# Mutating a nanobody against an ACT domain-containing protein

The surface this nanobody covers consists mainly of two helices and the N-terminal segment of its target, an ACT domain-containing protein from unclassified Acidobacteriota. All structures and outcomes here come from computation, not from experiment.

Target sequence: MLIYNRRTVRRHFVLTAIGKDRPGIVADLAEMVFELGCNLETSSMINLGSEFATMVLLSGQGDDLGQRLHMACKHLEYETGMTIFIKPVEAGAAPASSPGARPHRVRTMGEDKAGIVARTARAIADAGGNILELTSHLRPAASSGTPLYEMELRFDLPRSADPEALRRRLQAIEESLHIDITLTPE

Starting nanobody: QVQLVESGGGLVQAGGSLRLSCAASGYSISDFIMGWFRQAPGKEREGVAAMFRSFRFPLYADSVKGRFTISRDKGKNTVYLQMDSLKPEDTATYYCAAVRRATGDDGDYQWGQGTQVTVSS

The two are predicted to dock like this:
């Protein structure tokens, strides 16, 4: 249907966008979503340097909504230089974490070395952990100026997991890379 | 509220052409999705053509693609429907409509009074 549809079939999509950060970029996205009659259900946005990235869960009515979204996203890419992807998803999909999973945090600190993220994230994953957030930055040490890499991983660990096995694996990484790693229940 | 007045309807022979106009007042047509709808006696109202702000190109119903063209003149705050190669099945009352969101709820639409198009065989 063009813009008149009495059916109530609701469709869900994930939209992702990346581009140069500038004033008005969130407004441009929100105005497009609004015009298409979509509801913004969940959104997350970050800026890394001069770049903007966002992921949005949205819903709206109509069997042709996916095509309308595609057309609108192509127009917005042309007008703004953003790269935009859309993907249909199922309503009410279960979270990746198991029921009863407990939140945990891993923090690392030390000289910037290859493998910090890869080995730490793999250790968490092998323990059944679902990583929810990762933040990191490189800072000079106050006294020496040596680049220090600080990272924080927030994750859910299932009740069936062995936290001491995870701790031992993190300790092996800590020893191997000569960095500090802390595992904390939250 | 935006006010909409259609004009340009009439009687035309099959194969002929008509141009409908929709003059808007109160708000700029640039603030809305602008569309043309039609309703034949005993039938439900159906969408014919629409101009979205978020689309590069207008949308058309399959039954009118290649024959009808929607356009606008921002300076006159007017939307047009050029109808070529008209067929008797195009006979209907044609309505201009404005809406801010394409939710599918026709209660959100602002409608003109309509203009009659009759295509004789």
């Amino acid at each position: 249907m063009l813009i008149y549809n009495r059916r109530t079939v609701r469709r869900h999509f994930v939209l992702t966008a990346i581009g140069k950060d500038r004033p008005g970029i969130v407004a441009d996205l929100a105005e497009m979503v609004f015009e298409l009659g979509c509801n913004l259900e969940t959104s997350s946005m970050i800026n890394l340097g001069s770049e903007f990235a966002t992921m949005v869960l949205l819903s709206g009515q109509g069997d042709d909504l996916g095509q309308r979204l595609h057309m609108a996203c192509k127009h917005l890419e042309y007008e703004t230089g953003m790269t935009i992807f859309i993907k249909p998803v199922e309503a009410g999909a279960a979270p990746a974490s198991s029921p009863g999973a407990r939140p945990h945090r891993v923090r690392t600190m030390g000289e910037d070395k290859a493998g910090i993220v890869a080995r730490t994230a793999r250790a968490i994953a092998d323990a059944g952990g679902n990583i929810l957030e990762l933040t990191s930055h490189l800072r000079p040490a106050a006294s020496s100026g040596t680049p220090l890499y600080e990272m924080e991983l927030r994750f859910d660990l299932p009740r069936s997991a062995d936290p001491e096995a995870l701790r031992r694996r993190l300790q092996a990484i800590e020893e191997s890379l000569h960095i500090d790693i802390t595992l904390t229940p939250e | 509220q935006v006010q909409l007045v259609e004009s340009g309807g009439g009687l035309v022979q099959a194969g002929g052409s008509l141009r409908l106009s929709c003059a808007a007042s109160g708000y700029s047509i640039s603030d809305f999705i602008m569309g043309w709808f039609r309703q034949a006696p005993g039938k439900e109202r159906e969408g014919v053509a629409a101009m979205f702000r978020s689309f590069r190109f207008p949308l058309y119903a399959d039954s009118v693609k290649g024959r009808f063209t929607i356009s606008r003149d921002k300076g006159k705050n007017t939307v047009y429907l050029q109808m070529d190669s008209l067929k008797p099945e195009d006979t209907a009352t044609y309505y201009c409509a404005a809406v801010r969101r394409a939710t599918g709820d026709d209660g959100d639409y602002q409608w003109g009074q309509g203009t009659q198009v009759t295509v004789s065989s």

Numbering is sequential along each chain and follows no antibody scheme. Mutations are always in the binder, whose binding loops are CDR1, CDR2 and CDR3.

## Thr33 and Ser55

Ile33 in CDR1 touches target Glu35, and Phe55 in CDR2 meets target Leu36, Arg68, Met71 and Ala72. What follows from threonine in place of Ile33 and serine in place of Phe55?

Predicted binding is much weaker, and no reliable pose emerges. Lost nonpolar bulk may be responsible.

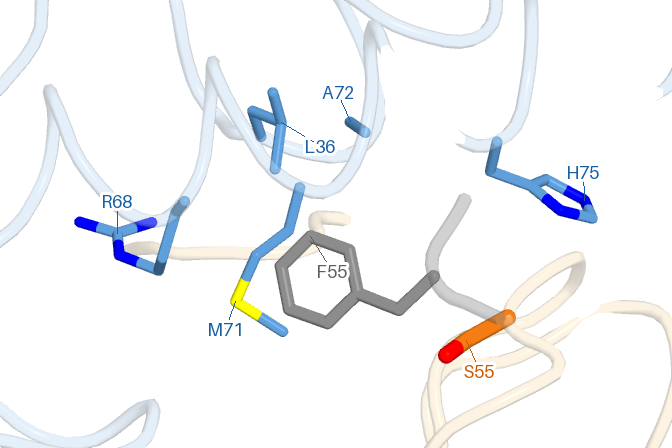
Serine (orange) in place of Phe55 (gray), overlaid on the earlier pose near target Leu36, Arg68 and Met71 (blue). In every panel, a dashed line is a polar contact in that particular model; only those that persist from model to model count as bonds in the text.

## Pro55 and Phe59

Leu59 in CDR2 touches target Leu2 and, like Phe55, target Met71. What about proline in place of Phe55 and phenylalanine in place of Leu59?

The modelled interface deteriorates sharply, leaving contacts uncertain. Proline may bend the loop, or the new ring may crowd it.

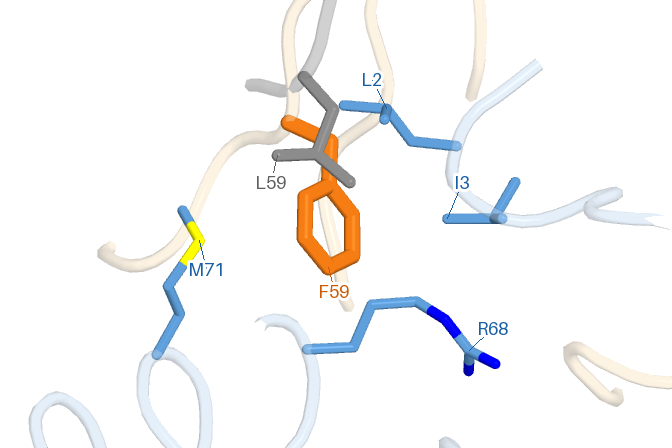
Phenylalanine in place of Leu59, near target Leu2 and Met71.

## Val33 and Gln109

Tyr109 in CDR3 lies against target Ile3 and hydrogen-bonds to its backbone. How does glutamine in place of Tyr109 fare alongside valine in place of Ile33?

Predicted affinity is far lower, with no dependable placement. Both mutations could reduce packing.

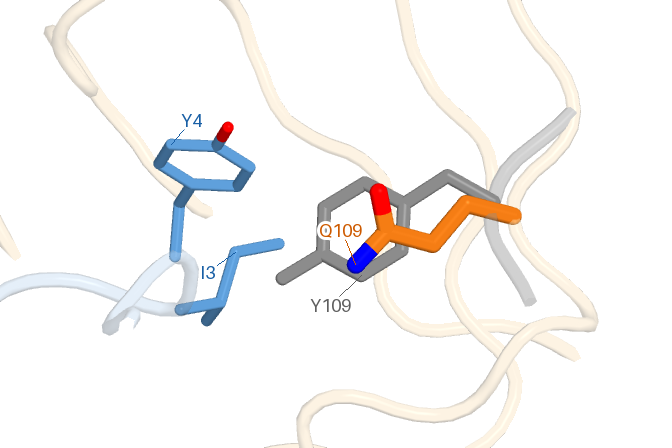
Glutamine in place of Tyr109, overlaid on the earlier pose near target Ile3 and Tyr4.

## His100 and Phe101

In CDR3, Arg100 grazes target Phe34 and Glu35, while Arg101 touches target Phe34 and Gly37 and hydrogen-bonds to the Phe34 and Cys38 backbone. What do histidine in place of Arg100 and phenylalanine in place of Arg101 do?

They are expected to hurt greatly. The pose is unresolved, but phenylalanine cannot supply arginine's side-chain hydrogen bonds.

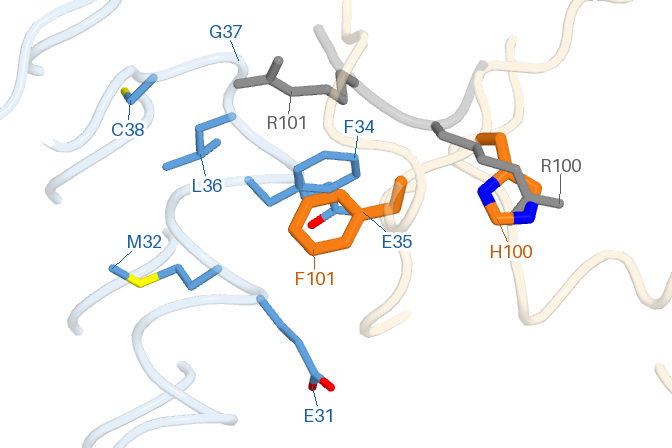
Histidine and phenylalanine in place of Arg100 and Arg101, overlaid on the earlier pose near target Phe34 and Cys38.

## Met52 and Asn53

In CDR2, Phe52 rests on target Glu35 and Leu36, and Arg53 meets that glutamate through packing and a backbone hydrogen bond. What comes of methionine in place of Phe52 and asparagine in place of Arg53?

The pair is computed to be strongly unfavorable, without a convincing pose. Packing around target Glu35 may suffer.

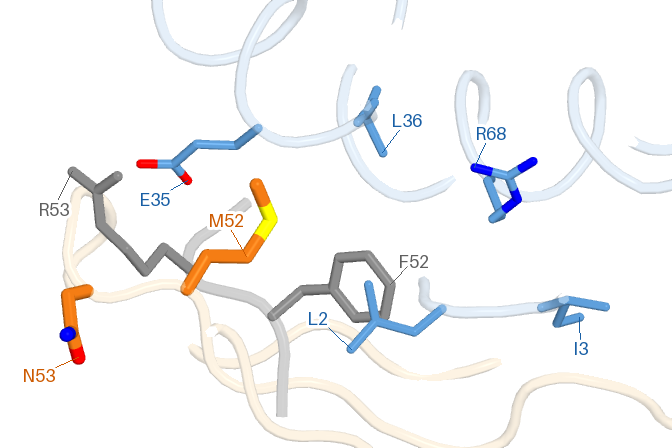
Methionine and asparagine in place of Phe52 and Arg53, near target Glu35 and Leu36.

## Tyr52 and Ile109

What happens with tyrosine in place of Phe52 and isoleucine in place of Tyr109, which touch target Leu36 and Ile3 respectively?

Predicted binding is far weaker, and placement is uncertain. The added hydroxyl at 52 or the lost one at 109 could matter.

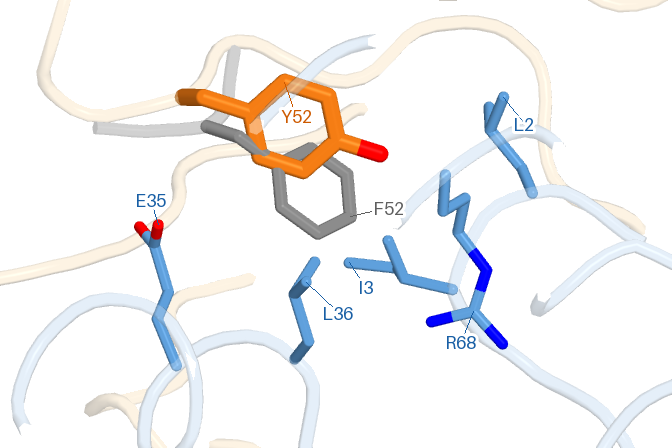
Tyrosine in place of Phe52, overlaid on the earlier pose near target Glu35 and Leu36.

## Glu101 and Glu106

Asp106 in CDR3 touches and hydrogen-bonds to target Tyr4, while Arg101 holds the target backbone. What about glutamate in place of each?

Predicted affinity is much lower, with no trustworthy pose. Glu101 cannot donate hydrogen bonds to backbone carbonyls and might repel target Glu35.

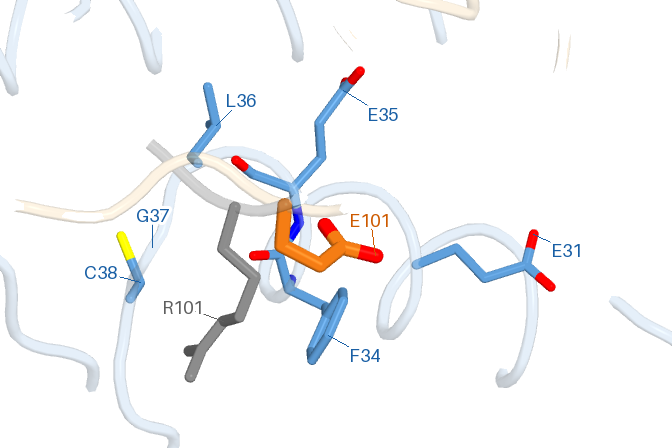
Glutamate in place of Arg101, overlaid on the earlier pose near target Phe34, Glu35 and Cys38.

## Leu102 and Pro104

In CDR3, Ala102 shares a backbone-to-backbone hydrogen bond with target Glu35, and Gly104 skims target Ile3 and Asn5. What do leucine in place of Ala102 and proline in place of Gly104 do?

The modelled interface improves, and this variant replaces the start as the best design so far. Leu102 keeps the bond and reaches target Ile3 and Leu36, while Pro104 meets target Thr8. Binder Ser54 and Phe55 gain target Met32, though Phe55 leaves target Arg68 and Met71. Added nonpolar contact and a stiffer loop are plausible reasons, but neither mutation is isolated.

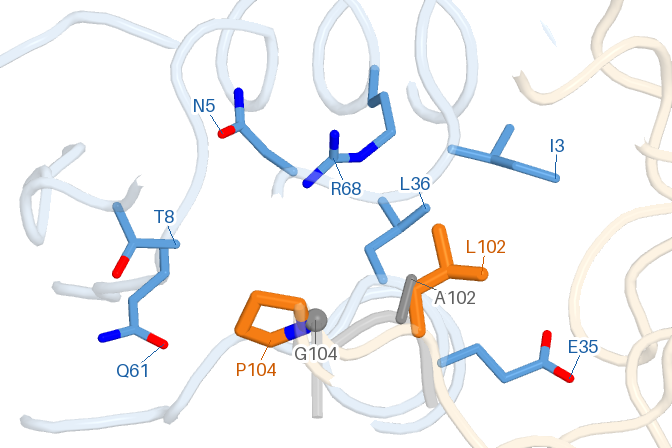
Leucine and proline in place of Ala102 and Gly104, near target Ile3, Thr8 and Leu36.

## Thr58 and Ser103

Pro58 in CDR2 brushes target His75, and Thr103 in CDR3 brushes target Tyr4. How do threonine in place of Pro58 and serine in place of Thr103 fare?

Predicted binding is stronger, and both are carried forward. Thr58 makes no lasting contact and Ser103 only grazes target Tyr4 and Asn5, so their own contacts do not explain the gain. Removing proline may let CDR2 resettle: binder Phe55 trades target Met32 and Ala72 for Asp28, Leu76 and a backbone hydrogen bond to His75.

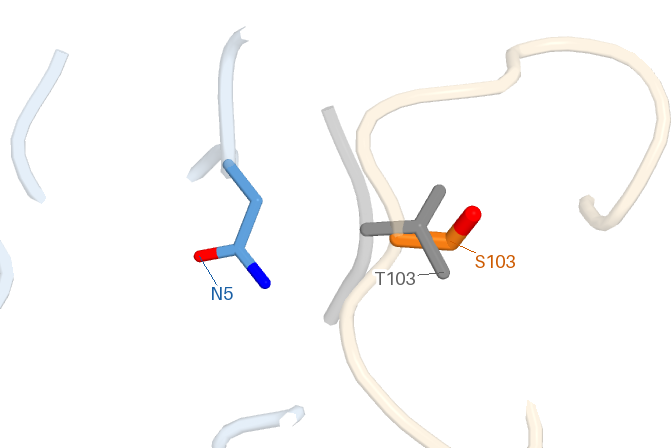
Serine in place of Thr103, near target Asn5.

## Leu33 and Pro106

Ile33 still touches target Glu35, and Asp106 still bonds to target Tyr4. What follows from leucine in place of Ile33 and proline in place of Asp106?

Predicted affinity is about the same, and neither is kept. Leu33 scarcely reaches target Glu35, Pro106 has no stable contact, and binder Glu44 loses a salt bridge to target Arg6. These contacts seem dispensable, although new packing of binder Phe52 against target Met32 may compensate.

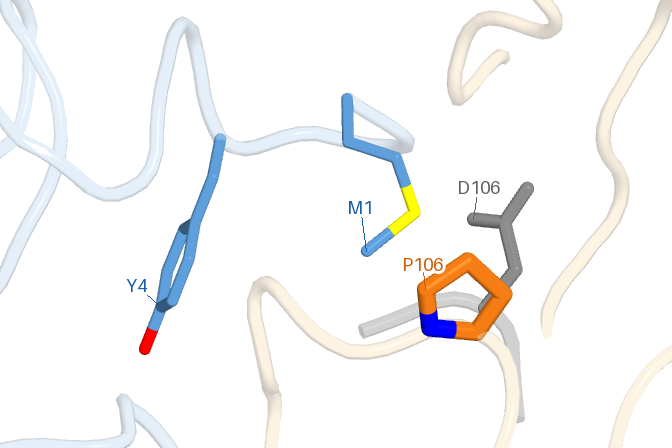
Proline in place of Asp106, near target Met1 and Tyr4.

## Trp52 and Gly106

What about tryptophan in place of Phe52, over target Glu35 and Leu36, with glycine in place of Asp106, the partner of target Tyr4?

The pair is expected to hurt badly and yields no reliable pose. Since losing aspartate is tolerated in the Pro106 variant, the bulkier ring is the likelier cause, though glycine could loosen CDR3.

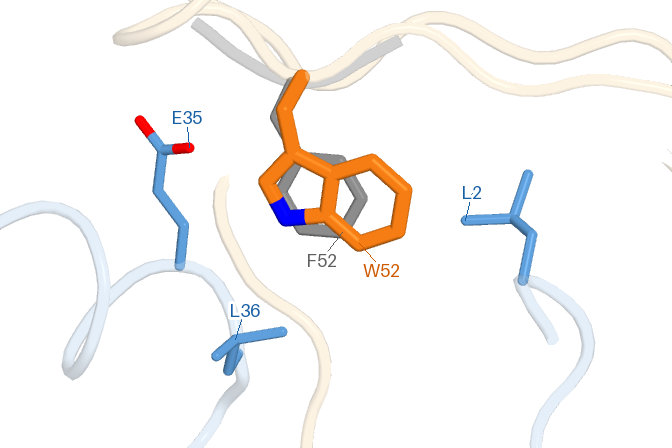
Tryptophan in place of Phe52, near target Leu2, Glu35 and Leu36.

## Thr54 and Leu100

Ser54 in CDR2 touches target Met32 and hydrogen-bonds to target Glu35, which Arg100 only skims. What comes of threonine in place of Ser54 and leucine in place of Arg100?

Predicted binding is essentially unchanged, so the best design so far stands. Thr54 preserves serine's contacts, presumably helped by its hydroxyl, and Leu100 stays peripheral. Binder Arg53 gains a salt bridge to target Glu35 without evident net benefit.

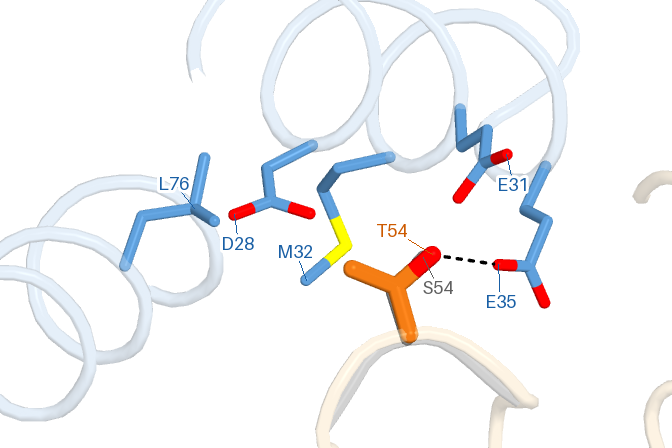
Threonine in place of Ser54, near target Met32 and Glu35.

## Leu52 and Lys102

Phe52 and Leu102 both touch target Leu36, and the Leu102 backbone now bonds to target Asn5 and Glu35. What happens with leucine in place of Phe52 and lysine in place of Leu102?

The change is computed to be highly unfavorable, with contacts unresolved. Losing a ring or adding charge may spoil this nonpolar patch.

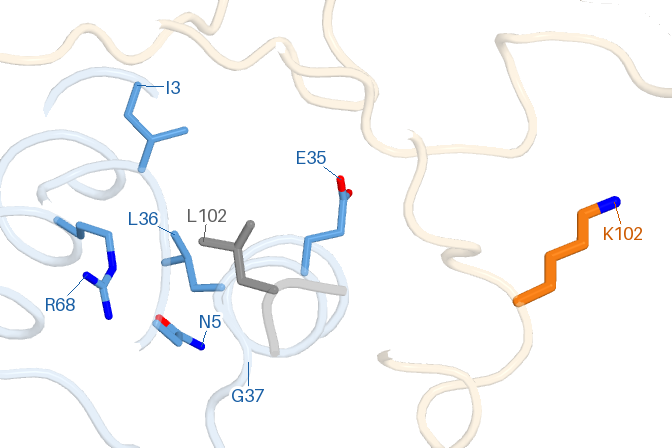
Lysine in place of Leu102, overlaid on the earlier pose near target Asn5, Glu35 and Leu36.

## Ile59 and Pro102

Leu59 now rests against target Arg68 and Met71. How does isoleucine in place of Leu59 fare with proline in place of Leu102, the backbone partner of target Glu35?

The modelled interface deteriorates severely, and no clear pose remains. Proline lacks an amide hydrogen and may break a backbone bond, though isoleucine's branching could also contribute.

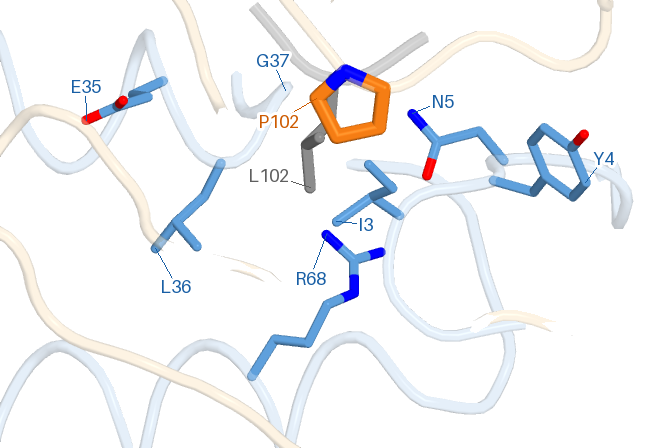
Proline in place of Leu102, near target Asn5, Glu35 and Leu36.

## Trp57 and Leu101

Phe57 in CDR2 sits among target Met32, Met71, Ala72 and His75, while Arg101 still bonds to target Phe34 and Cys38. What do tryptophan in place of Phe57 and leucine in place of Arg101 do?

Predicted affinity is far lower, without a settled pose. Tryptophan may be too large, and leucine lacks arginine's hydrogen-bond donors.

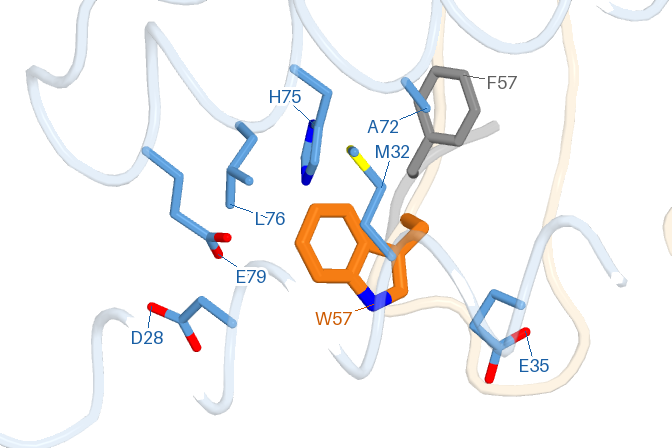
Tryptophan in place of Phe57, near target Met32, Ala72 and His75.

## Tyr55 and Leu101

Phe55 now lies against target Asp28, Leu76, Glu79 and Thr80. What about tyrosine in place of Phe55, again with leucine in place of Arg101?

Predicted binding is much weaker, and placement is unreliable. Losing Arg101 could suffice, so tyrosine's own effect is unknown.

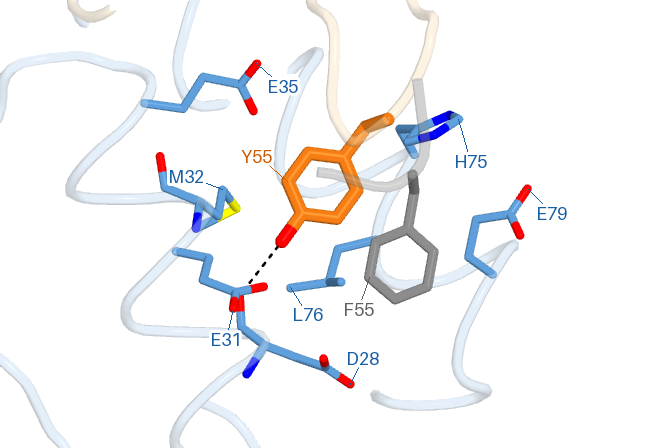
Tyrosine in place of Phe55, near target Asp28, Leu76 and Glu79.

## What this target wants from a binder

The best design overall carries Thr58, Leu102, Ser103 and Pro104. Its predicted binding is far stronger than the starting nanobody's, and its interface is modelled with moderate confidence.

Final sequence: QVQLVESGGGLVQAGGSLRLSCAASGYSISDFIMGWFRQAPGKEREGVAAMFRSFRFTLYADSVKGRFTISRDKGKNTVYLQMDSLKPEDTATYYCAAVRRLSPDDGDYQWGQGTQVTVSS

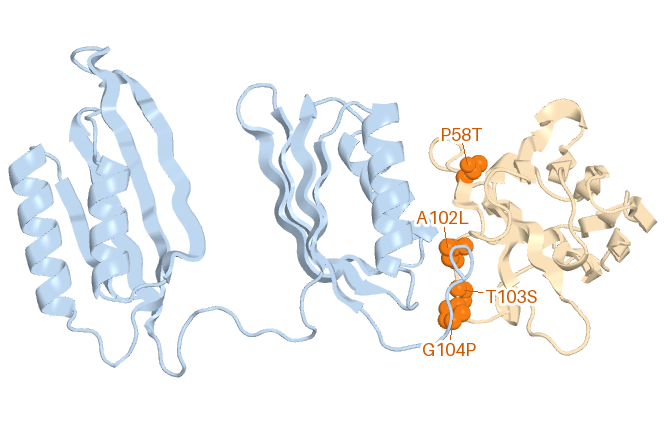
The final complex, with the target pale blue, the binder pale orange and the mutated side chains as orange spheres.

The predictions favor a binder that surrounds target Glu35 and Leu36, with phenylalanine at 52, a small hydroxyl side chain at 54, arginine at 101 to reach the target backbone, and leucine at 102, paired with proline at 104. Binder Phe55, Phe57 and Leu59 supply nonpolar cover for the helices, and Thr58 with Ser103 seems to help indirectly.

Binder positions 33, 100 and 106 tolerate some change. The predictions argue against replacing Phe52 or Arg101, removing the ring at 55, or putting lysine or proline at 102, though each warning rests on paired mutations.